Antibody Fv design against a MerR family transcriptional regulator

The target is a bacterial transcriptional regulator of the MerR family, possibly just one domain of the full protein.

Target sequence: MNIKEVSDVTGLSADTIRYYERIGLIPKIARKSSGVRNFSESDVAILEFIRCFRSAGMSIERLIEYMGLVQAGDSTVEARIDLLKEEQEELRSRLSEIQQALDRLDYKIENYQTILRGAENQLFTDGGSSFKKGRG

Starting Fv: VH: QVQLQQSGPELEKPGASVKISCKASGYTSPESEMNWVKQSHGKSLEWIGLISVLFGTASYNQKFRGKATLTVDKSSSTAYMDLLSLTSEDSAVYFCARLEFFSSGKDYWGSGTPVTVSS VL: DIELTQSPAIMSASPGEKVTMTCSASSSVDDIHWYQQKSGTSPKRWIYDTSNLDSGVPGRFSGSGSGNSYSLTISSVEAEDDATYYCQQTDDDVYTFGSGTKVEIK

Computed backbone of the complex, before any changes:
Amino acid sequence: MNIKEVSDVTGLSADTIRYYERIGLIPKIARKSSGVRNFSESDVAILEFIRCFRSAGMSIERLIEYMGLVQAGDSTVEARIDLLKEEQEELRSRLSEIQQALDRLDYKIENYQTILRGAENQLFTDGGSSFKKGRG
Amino acid sequence: QVQLQQSGPELEKPGASVKISCKASGYTSPESEMNWVKQSHGKSLEWIGLISVLFGTASYNQKFRGKATLTVDKSSSTAYMDLLSLTSEDSAVYFCARLEFFSSGKDYWGSGTPVTVSS
Amino acid sequence: DIELTQSPAIMSASPGEKVTMTCSASSSVDDIHWYQQKSGTSPKRWIYDTSNLDSGVPGRFSGSGSGNSYSLTISSVEAEDDATYYCQQTDDDVYTFGSGTKVEIK
């Protein structure tokens, strides 16, 4: 595949893919005799892996560290797992923050419905309830 | 909006060295690369190389290896180019630039630093 | 390195004329970018990715081509188009610019 085809498949811009190659985040891409980059299926898989972790907020520095451990061979598997666990912990922390925000919104909706029902009883029954807002 | 401020004109003797600076303002992206381009008097553009702002790693046009050295100071947002062992062939205007190639983004160029090498 | 050869080196045109300049690559490339440089100023990207006009570039400009052969066309030149135009490739690790085509408007 050429760089345009890879850009379409991965959703990474060609500028980003070239940058990743230059900084060593991905290995040097093979070239055809014409000089054009020829991406293999494994090259595309590496880019999709990188995109996945970048969208989750993993820094380029951490990804270079991880990819360096992978290239160093099987002796680094434990270090790779530890790095991924650190990223997992960061993701769990963000998930907890989002859940807390959702819980707060749920609470506001429940209390809004209670307040609204109280106001409805005050607005549309004669003498049986007080209007909430008109005074407010 | 990125602005690139280059150091002023240089007048040097053959065999000397010169250091040109390019300070970026308004820049925030750590993934940026600073390009350097030579334009000899009234002539074509020659790409010298680029440097990663984040990692300080440079890639060079082989024509300029041994002539130019690219560095960056992240704390001051300033890129540098050293030109070594100057000759009259090094007399040119030198530009720094932030270039994009495949998007509707905008390129940013410094105003250029003239270097004159005379006896 | 991929060398880019531009033709012609210099051309003259009267307002309203159609002009076409070419950029030939020593090896096949996926795309060419074009820069405009007016006398005494820095270059400015004009056309990116072969045929996409940068913001503010007049519609009279167009780019086309593939493989080893690319062109920039101005359908009806105006006085403000007096400039030198450079092609550039970024497929190789070493970026290269063409030799330039100077367009002089009479």

The site is mostly helical, taking in I3, the stretch from A14 to I23, and R54, I60, E61 and I64. Loops add S13, R31, S34, V36 and R37. Binder residues are marked HC (heavy chain) or LC (light chain) and numbered sequentially along each chain; unmarked residues belong to the target. All structures and binding outcomes here are computed, and none is measured. Each candidate is made from the parent, the best design so far, and compared with it.

1. The swaps are LC S28A and LC Y95M. The serine, in CDR-L1, grazes S34 and V36, and the tyrosine, in CDR-L3, hydrogen-bonds to R22. In this variant, the predicted interaction with the target is preserved. Neither new residue holds a steady contact, while HC F101 settles against Y19. The tyrosine's hydrogen bond seems dispensable, or else the new packing offsets its loss. The parent stays.

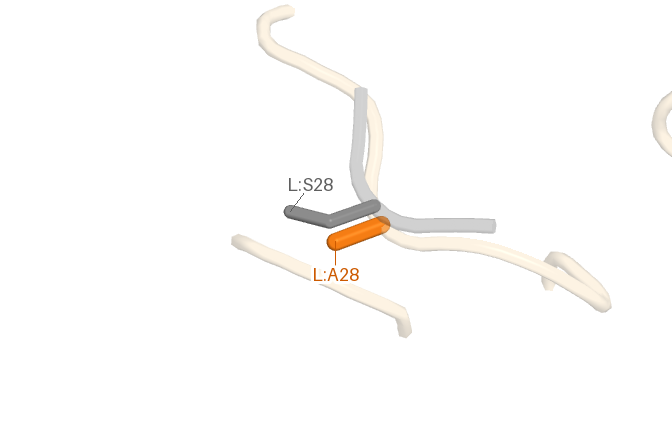
LC S28A, with the old binder laid onto the new pose, the old side chain gray and the new one orange; target residues are blue in close-ups, but none is near enough to draw here. The close-ups each come from a single predicted structure, whose polar contacts are dashed; the text counts only contacts that most of the models share.

2. HC P30L and HC E31W change neighbors in CDR-H1. The proline has no steady contact; the glutamate lies against Y19 and I60 and forms a salt bridge with R54. Set against the parent, this candidate is a weaker predicted binder. Its pose is too uncertain to read contacts from. A bulky indole may crowd the site, or losing proline may loosen the loop. Both swaps are dropped.

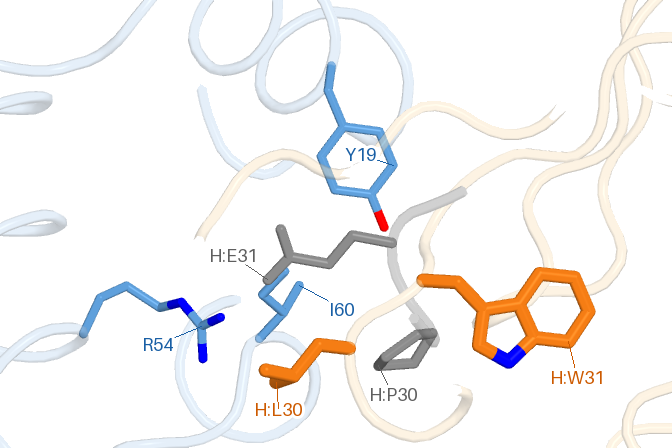
HC E31W and HC P30L, with target Y19, R54 and I60.

3. HC F55L is paired with LC D30E. The CDR-H2 phenylalanine rests on I23, I60, E61 and I64, and the CDR-L1 aspartate only brushes N2, I3, K4 and V36. Predicted affinity after these swaps: improved. The leucine keeps I23 and I64, and the glutamate packs against I3 and V36. Its extra methylene plausibly supplies the reach that aspartate lacks, though either swap could account for the gain. This candidate becomes the parent.

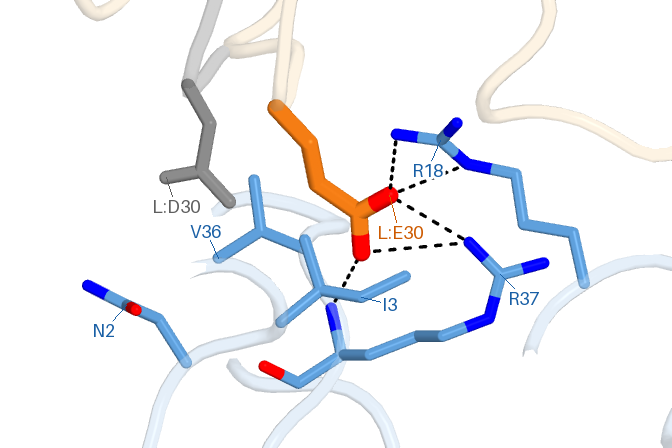
LC D30E, with target N2, I3, R18, V36 and R37.

4. HC L99H and HC S104T alter two CDR-H3 residues with no steady hold on the target. With both present, modelled binding appears enhanced. The histidine touches D15 and hydrogen-bonds to it, the threonine makes no lasting contact, and HC F101 gains packing on Y19. Giving the D15 carboxylate a polar partner is a likely benefit, although the histidine is not tested alone. Both swaps carry forward.

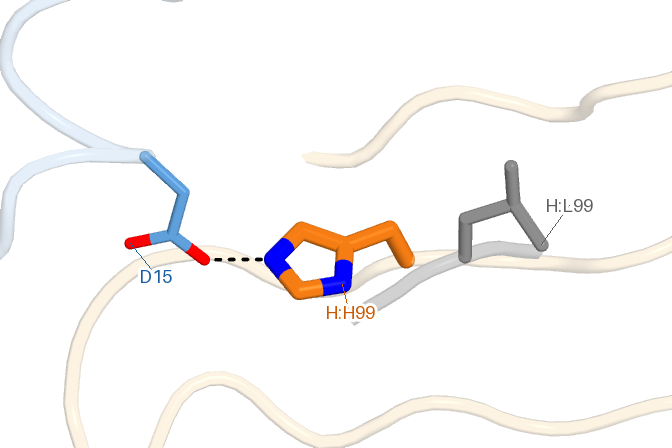
HC L99H, with target D15.

5. The swaps are HC E31G and HC F102Y. The glutamate pairs with R54 and leans on I60, while the CDR-H3 phenylalanine lies against T16 and Y20. The computed call: binding is down. Glycine scarcely reaches Y19 and I60, and the tyrosine packs on R54 instead of the old ring's partners. Stripping away a side chain, adding backbone flexibility or moving the ring could each contribute. The parent is kept.

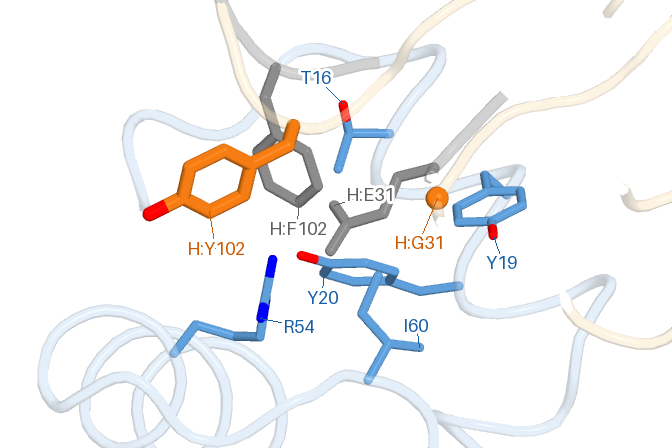
HC F102Y and HC E31G, with target T16, Y19, Y20, R54 and I60.

6. HC E31A replaces the same partner of R54 and I60, and HC L55I replaces the leucine on I23 and I64. In this variant, the modelled interaction is maintained. Alanine sits against Y19, and isoleucine keeps only I23. Elsewhere LC D31 forms a salt bridge with K4, and HC L50 leaves R22. The bridge to R54 therefore looks nonessential, at least with these compensating contacts. Neither swap is adopted.

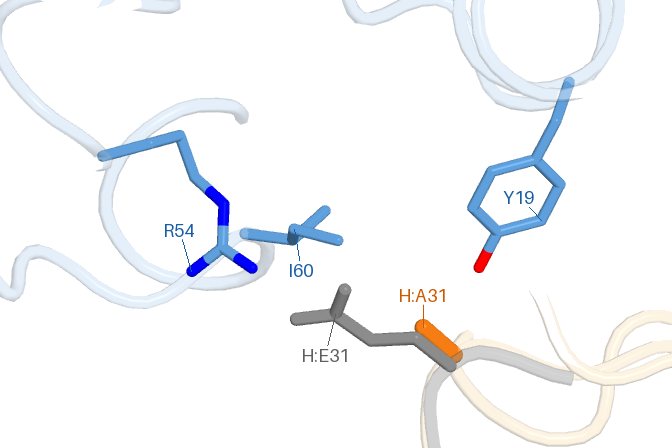
HC E31A, with target Y19, R54 and I60.

7. HC S32M comes with LC D91Y. The CDR-H1 serine skims Y19, and the CDR-L3 aspartate uses its backbone to hydrogen-bond to R31 and R37. Against the parent, this candidate is predicted to be an equivalent binder. Methionine gets no better hold on Y19. Tyrosine hydrogen-bonds to the G35 backbone and lies along G35 and V36, apparently trading one grip on the loop for another. HC F101 and HC F102 pick up T16 and R54, respectively, but LC D31 comes near the like-charged D15. The parent stands.

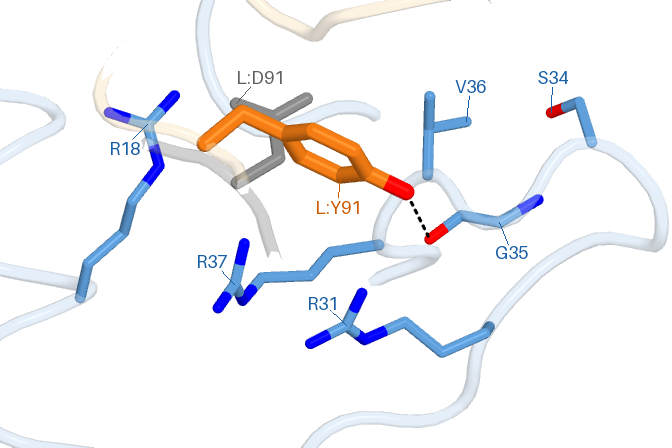
LC D91Y, with target R18, R31, S34, G35, V36 and R37.

8. The swaps are HC L54Y and LC D91N. The CDR-H2 leucine covers I60 and E61; the aspartate has its backbone bonds to R31 and R37. Expected affinity after the pair: essentially unchanged. The larger tyrosine also reaches I64, while asparagine keeps only the R37 bond. Extra packing here, and from HC F101 and HC F102, brings no clear net gain, so the parent is retained.

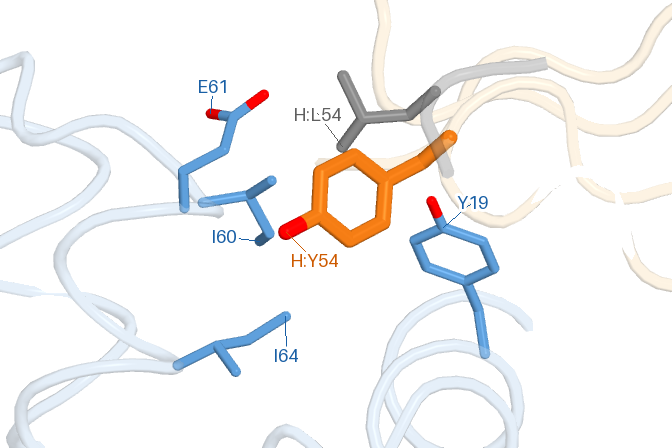
HC L54Y, with target Y19, I60, E61 and I64.

9. HC E33F is combined with HC F101T. The CDR-H1 glutamate packs on Y19 and forms a salt bridge with R22, and the CDR-H3 phenylalanine rests on D15 and Y19. With these swaps, predicted binding appears diminished. The new phenylalanine contacts D15 and Y19, and the threonine makes backbone hydrogen bonds with S13 and T16. R22 loses both its salt bridge and its bond to LC Y95, a likely cost for a charged group at an interface. The ring removed from HC 101 may matter too. The candidate is set aside.

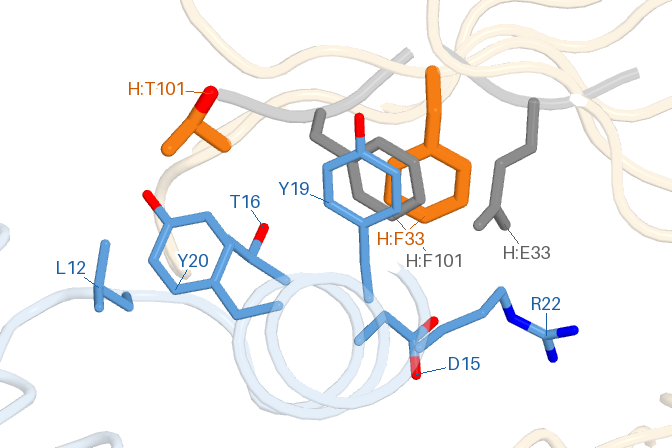
HC F101T and HC E33F, with target L12, D15, T16, Y19, Y20 and R22.

10. HC L54Q changes the leucine on I60 and E61, and HC F101Y the ring on D15 and Y19. The computed call: binding is flat. Glutamine keeps both contacts, presumably through its methylenes. Tyrosine keeps the old packing, adds T16 and hydrogen-bonds to R22. The contacts do not explain why these additions yield no gain. The parent stays.

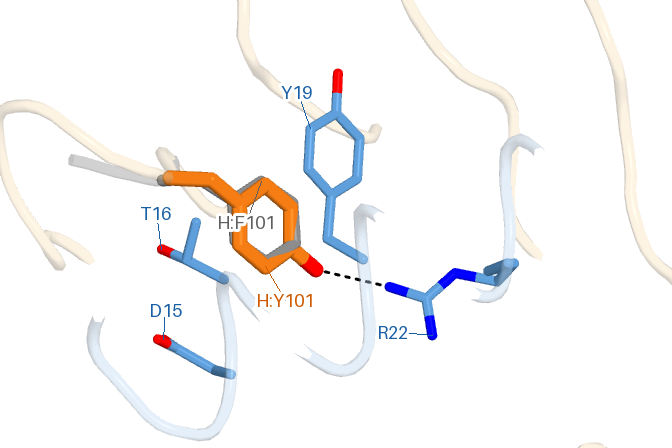
HC F101Y, with target D15, T16, Y19 and R22.

11. LC D91Y returns, now with LC Y95L. The old residues hydrogen-bond to R31 and R37 (aspartate backbone) and to R22 (tyrosine). In this variant, the predicted interaction holds about level. The new tyrosine hydrogen-bonds to R31 and the G35 backbone and packs on G35, while the leucine makes no steady contact. As in candidate 1, the LC Y95 bond seems expendable, perhaps because HC E33 still serves R22. Nothing carries forward.

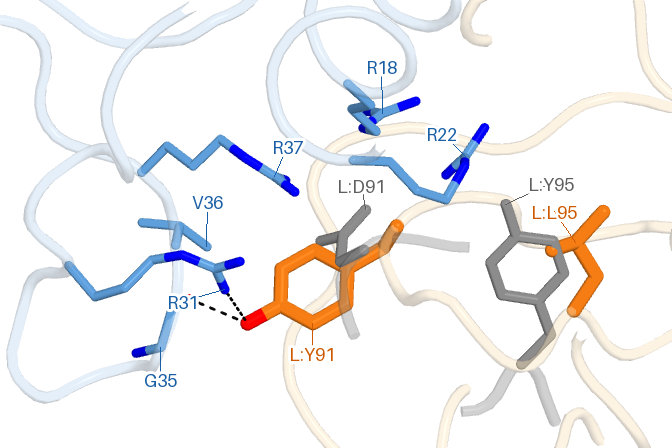
LC D91Y and LC Y95L, with target R18, R22, R31, G35, V36 and R37.

12. The swaps are HC E31K and HC L54V. The glutamate engages R54 and I60, and the leucine I60 and E61. Compared with the parent, this candidate is a much weaker predicted binder. Lysine still touches both residues but puts a positive charge beside R54, and the shorter valine keeps only E61. Since alanine is tolerated at HC 31, repulsion is a likelier cause than the missing salt bridge, with the lost I60 packing at HC 54 possibly adding to it. Both swaps are discarded.

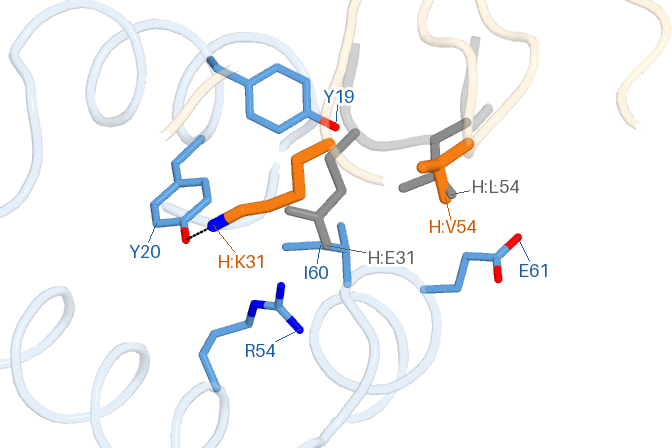
HC E31K and HC L54V, with target Y19, Y20, R54, I60 and E61.

13. HC F101I is paired with LC T90G. The phenylalanine lies on D15 and Y19, and the CDR-L3 threonine just grazes R18. Modelled affinity after the swaps: about the same. Isoleucine packs against T16 and Y19, and glycine remains at the fringe of R18. A sizeable aliphatic side chain can apparently stand in for the ring. The parent is unchanged.

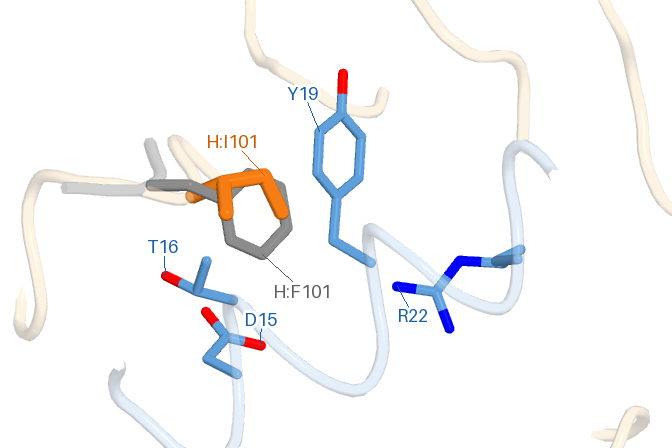
HC F101I, with target D15, T16, Y19 and R22.

14. HC E33R replaces the partner of Y19 and R22, and HC F102L the ring on T16 and Y20. With both present, predicted binding appears sharply diminished. The arginine faces R22 with like charge, and the leucine hardly reaches T16. R22 loses HC L50 and LC Y95 and pairs with LC D93 instead. Charge reversal is the probable main cause, though the smaller residue at HC 102 may share the blame. The parent is kept.

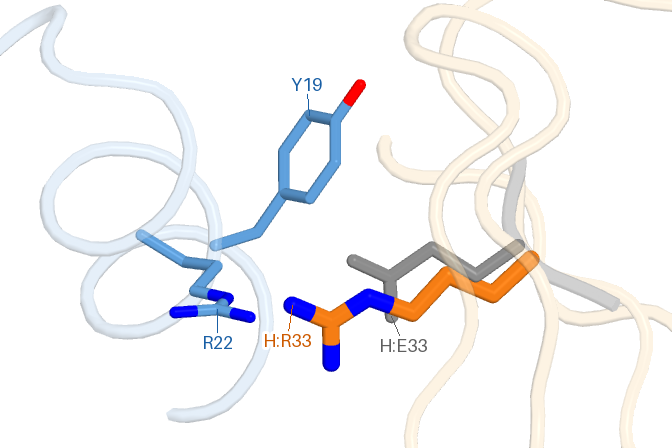
HC E33R, with target Y19 and R22.

15. The swaps are HC P30K and LC D91S. The proline makes no steady contact, and the aspartate binds R31 and R37 through its backbone. The computed call: binding is up. Lysine forms a salt bridge with E61, and serine preserves both backbone bonds, which need no acidic side chain. LC H33 gains a hydrogen bond to D15, although LC D31 also nears that acid and HC L50 leaves R22. The new charge pair is a plausible source of the gain, but is not isolated. This candidate becomes the parent.

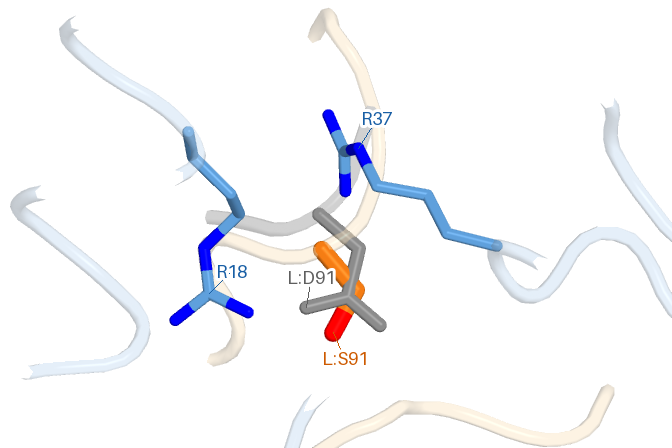
LC D91S, with target R18 and R37.

16. HC E33D shortens the acid on Y19 and R22, and HC F102I replaces a ring that now only brushes T16. In this variant, the predicted interaction is preserved. Aspartate keeps both the packing and the salt bridge, while isoleucine has no steady contact. Charge seems to matter more than length at HC 33. The parent stays.

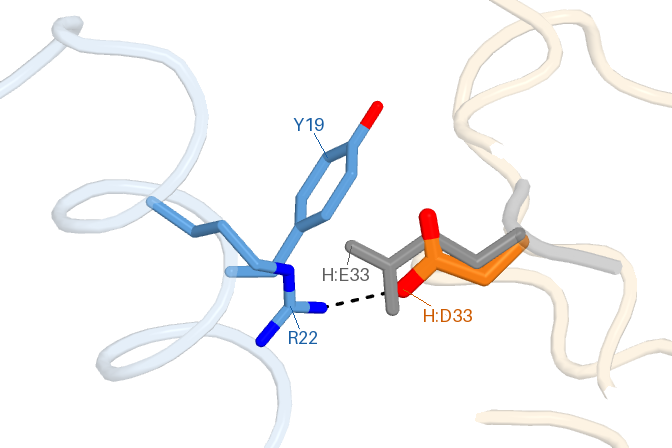
HC E33D, with target Y19 and R22.

The best design is candidate 15, carrying HC P30K, HC F55L, HC L99H, HC S104T, LC D30E and LC D91S. It is predicted to bind far better than the starting Fv, and its interface is modelled with confidence.

Final Fv: VH: QVQLQQSGPELEKPGASVKISCKASGYTSKESEMNWVKQSHGKSLEWIGLISVLLGTASYNQKFRGKATLTVDKSSSTAYMDLLSLTSEDSAVYFCARHEFFSTGKDYWGSGTPVTVSS VL: DIELTQSPAIMSASPGEKVTMTCSASSSVEDIHWYQQKSGTSPKRWIYDTSNLDSGVPGRFSGSGSGNSYSLTISSVEAEDDATYYCQQTSDDVYTFGSGTKVEIK

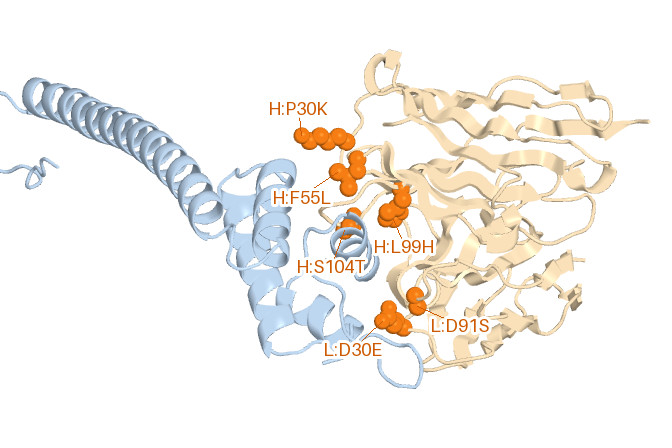
The whole final complex, with the target pale blue, the binder pale orange and the side chains that differ from the start as orange spheres.

The predictions favor a binder that complements this site's charges, though paired swaps leave individual credit uncertain. They favor glutamate or aspartate at HC 33 for R22, lysine at HC 30 for E61, and glutamate at LC 30, which in the final model forms salt bridges with R18 and R37 and packs on I3 and V36. HC 31 pairs with R54 as glutamate but tolerates alanine. D15 suits polar partners: HC H99 bonds to it when introduced, and LC H33 and LC T90 do so in the final model, where LC D31 and LC D49 remain nearby like charges.

For packing, the predictions favor leucine or isoleucine at HC 55 against I23, leucine, tyrosine or glutamine at HC 54 over I60 and E61, and an aromatic residue or isoleucine at HC 101 on Y19. LC 91 holds R31 and R37 through its backbone, so serine suffices. Above all, the predictions argue against positive charge at HC 31 or HC 33, facing the target's arginines. Tryptophan or glycine at HC 31 and phenylalanine at HC 33 also appear only in candidates with weaker predicted binding.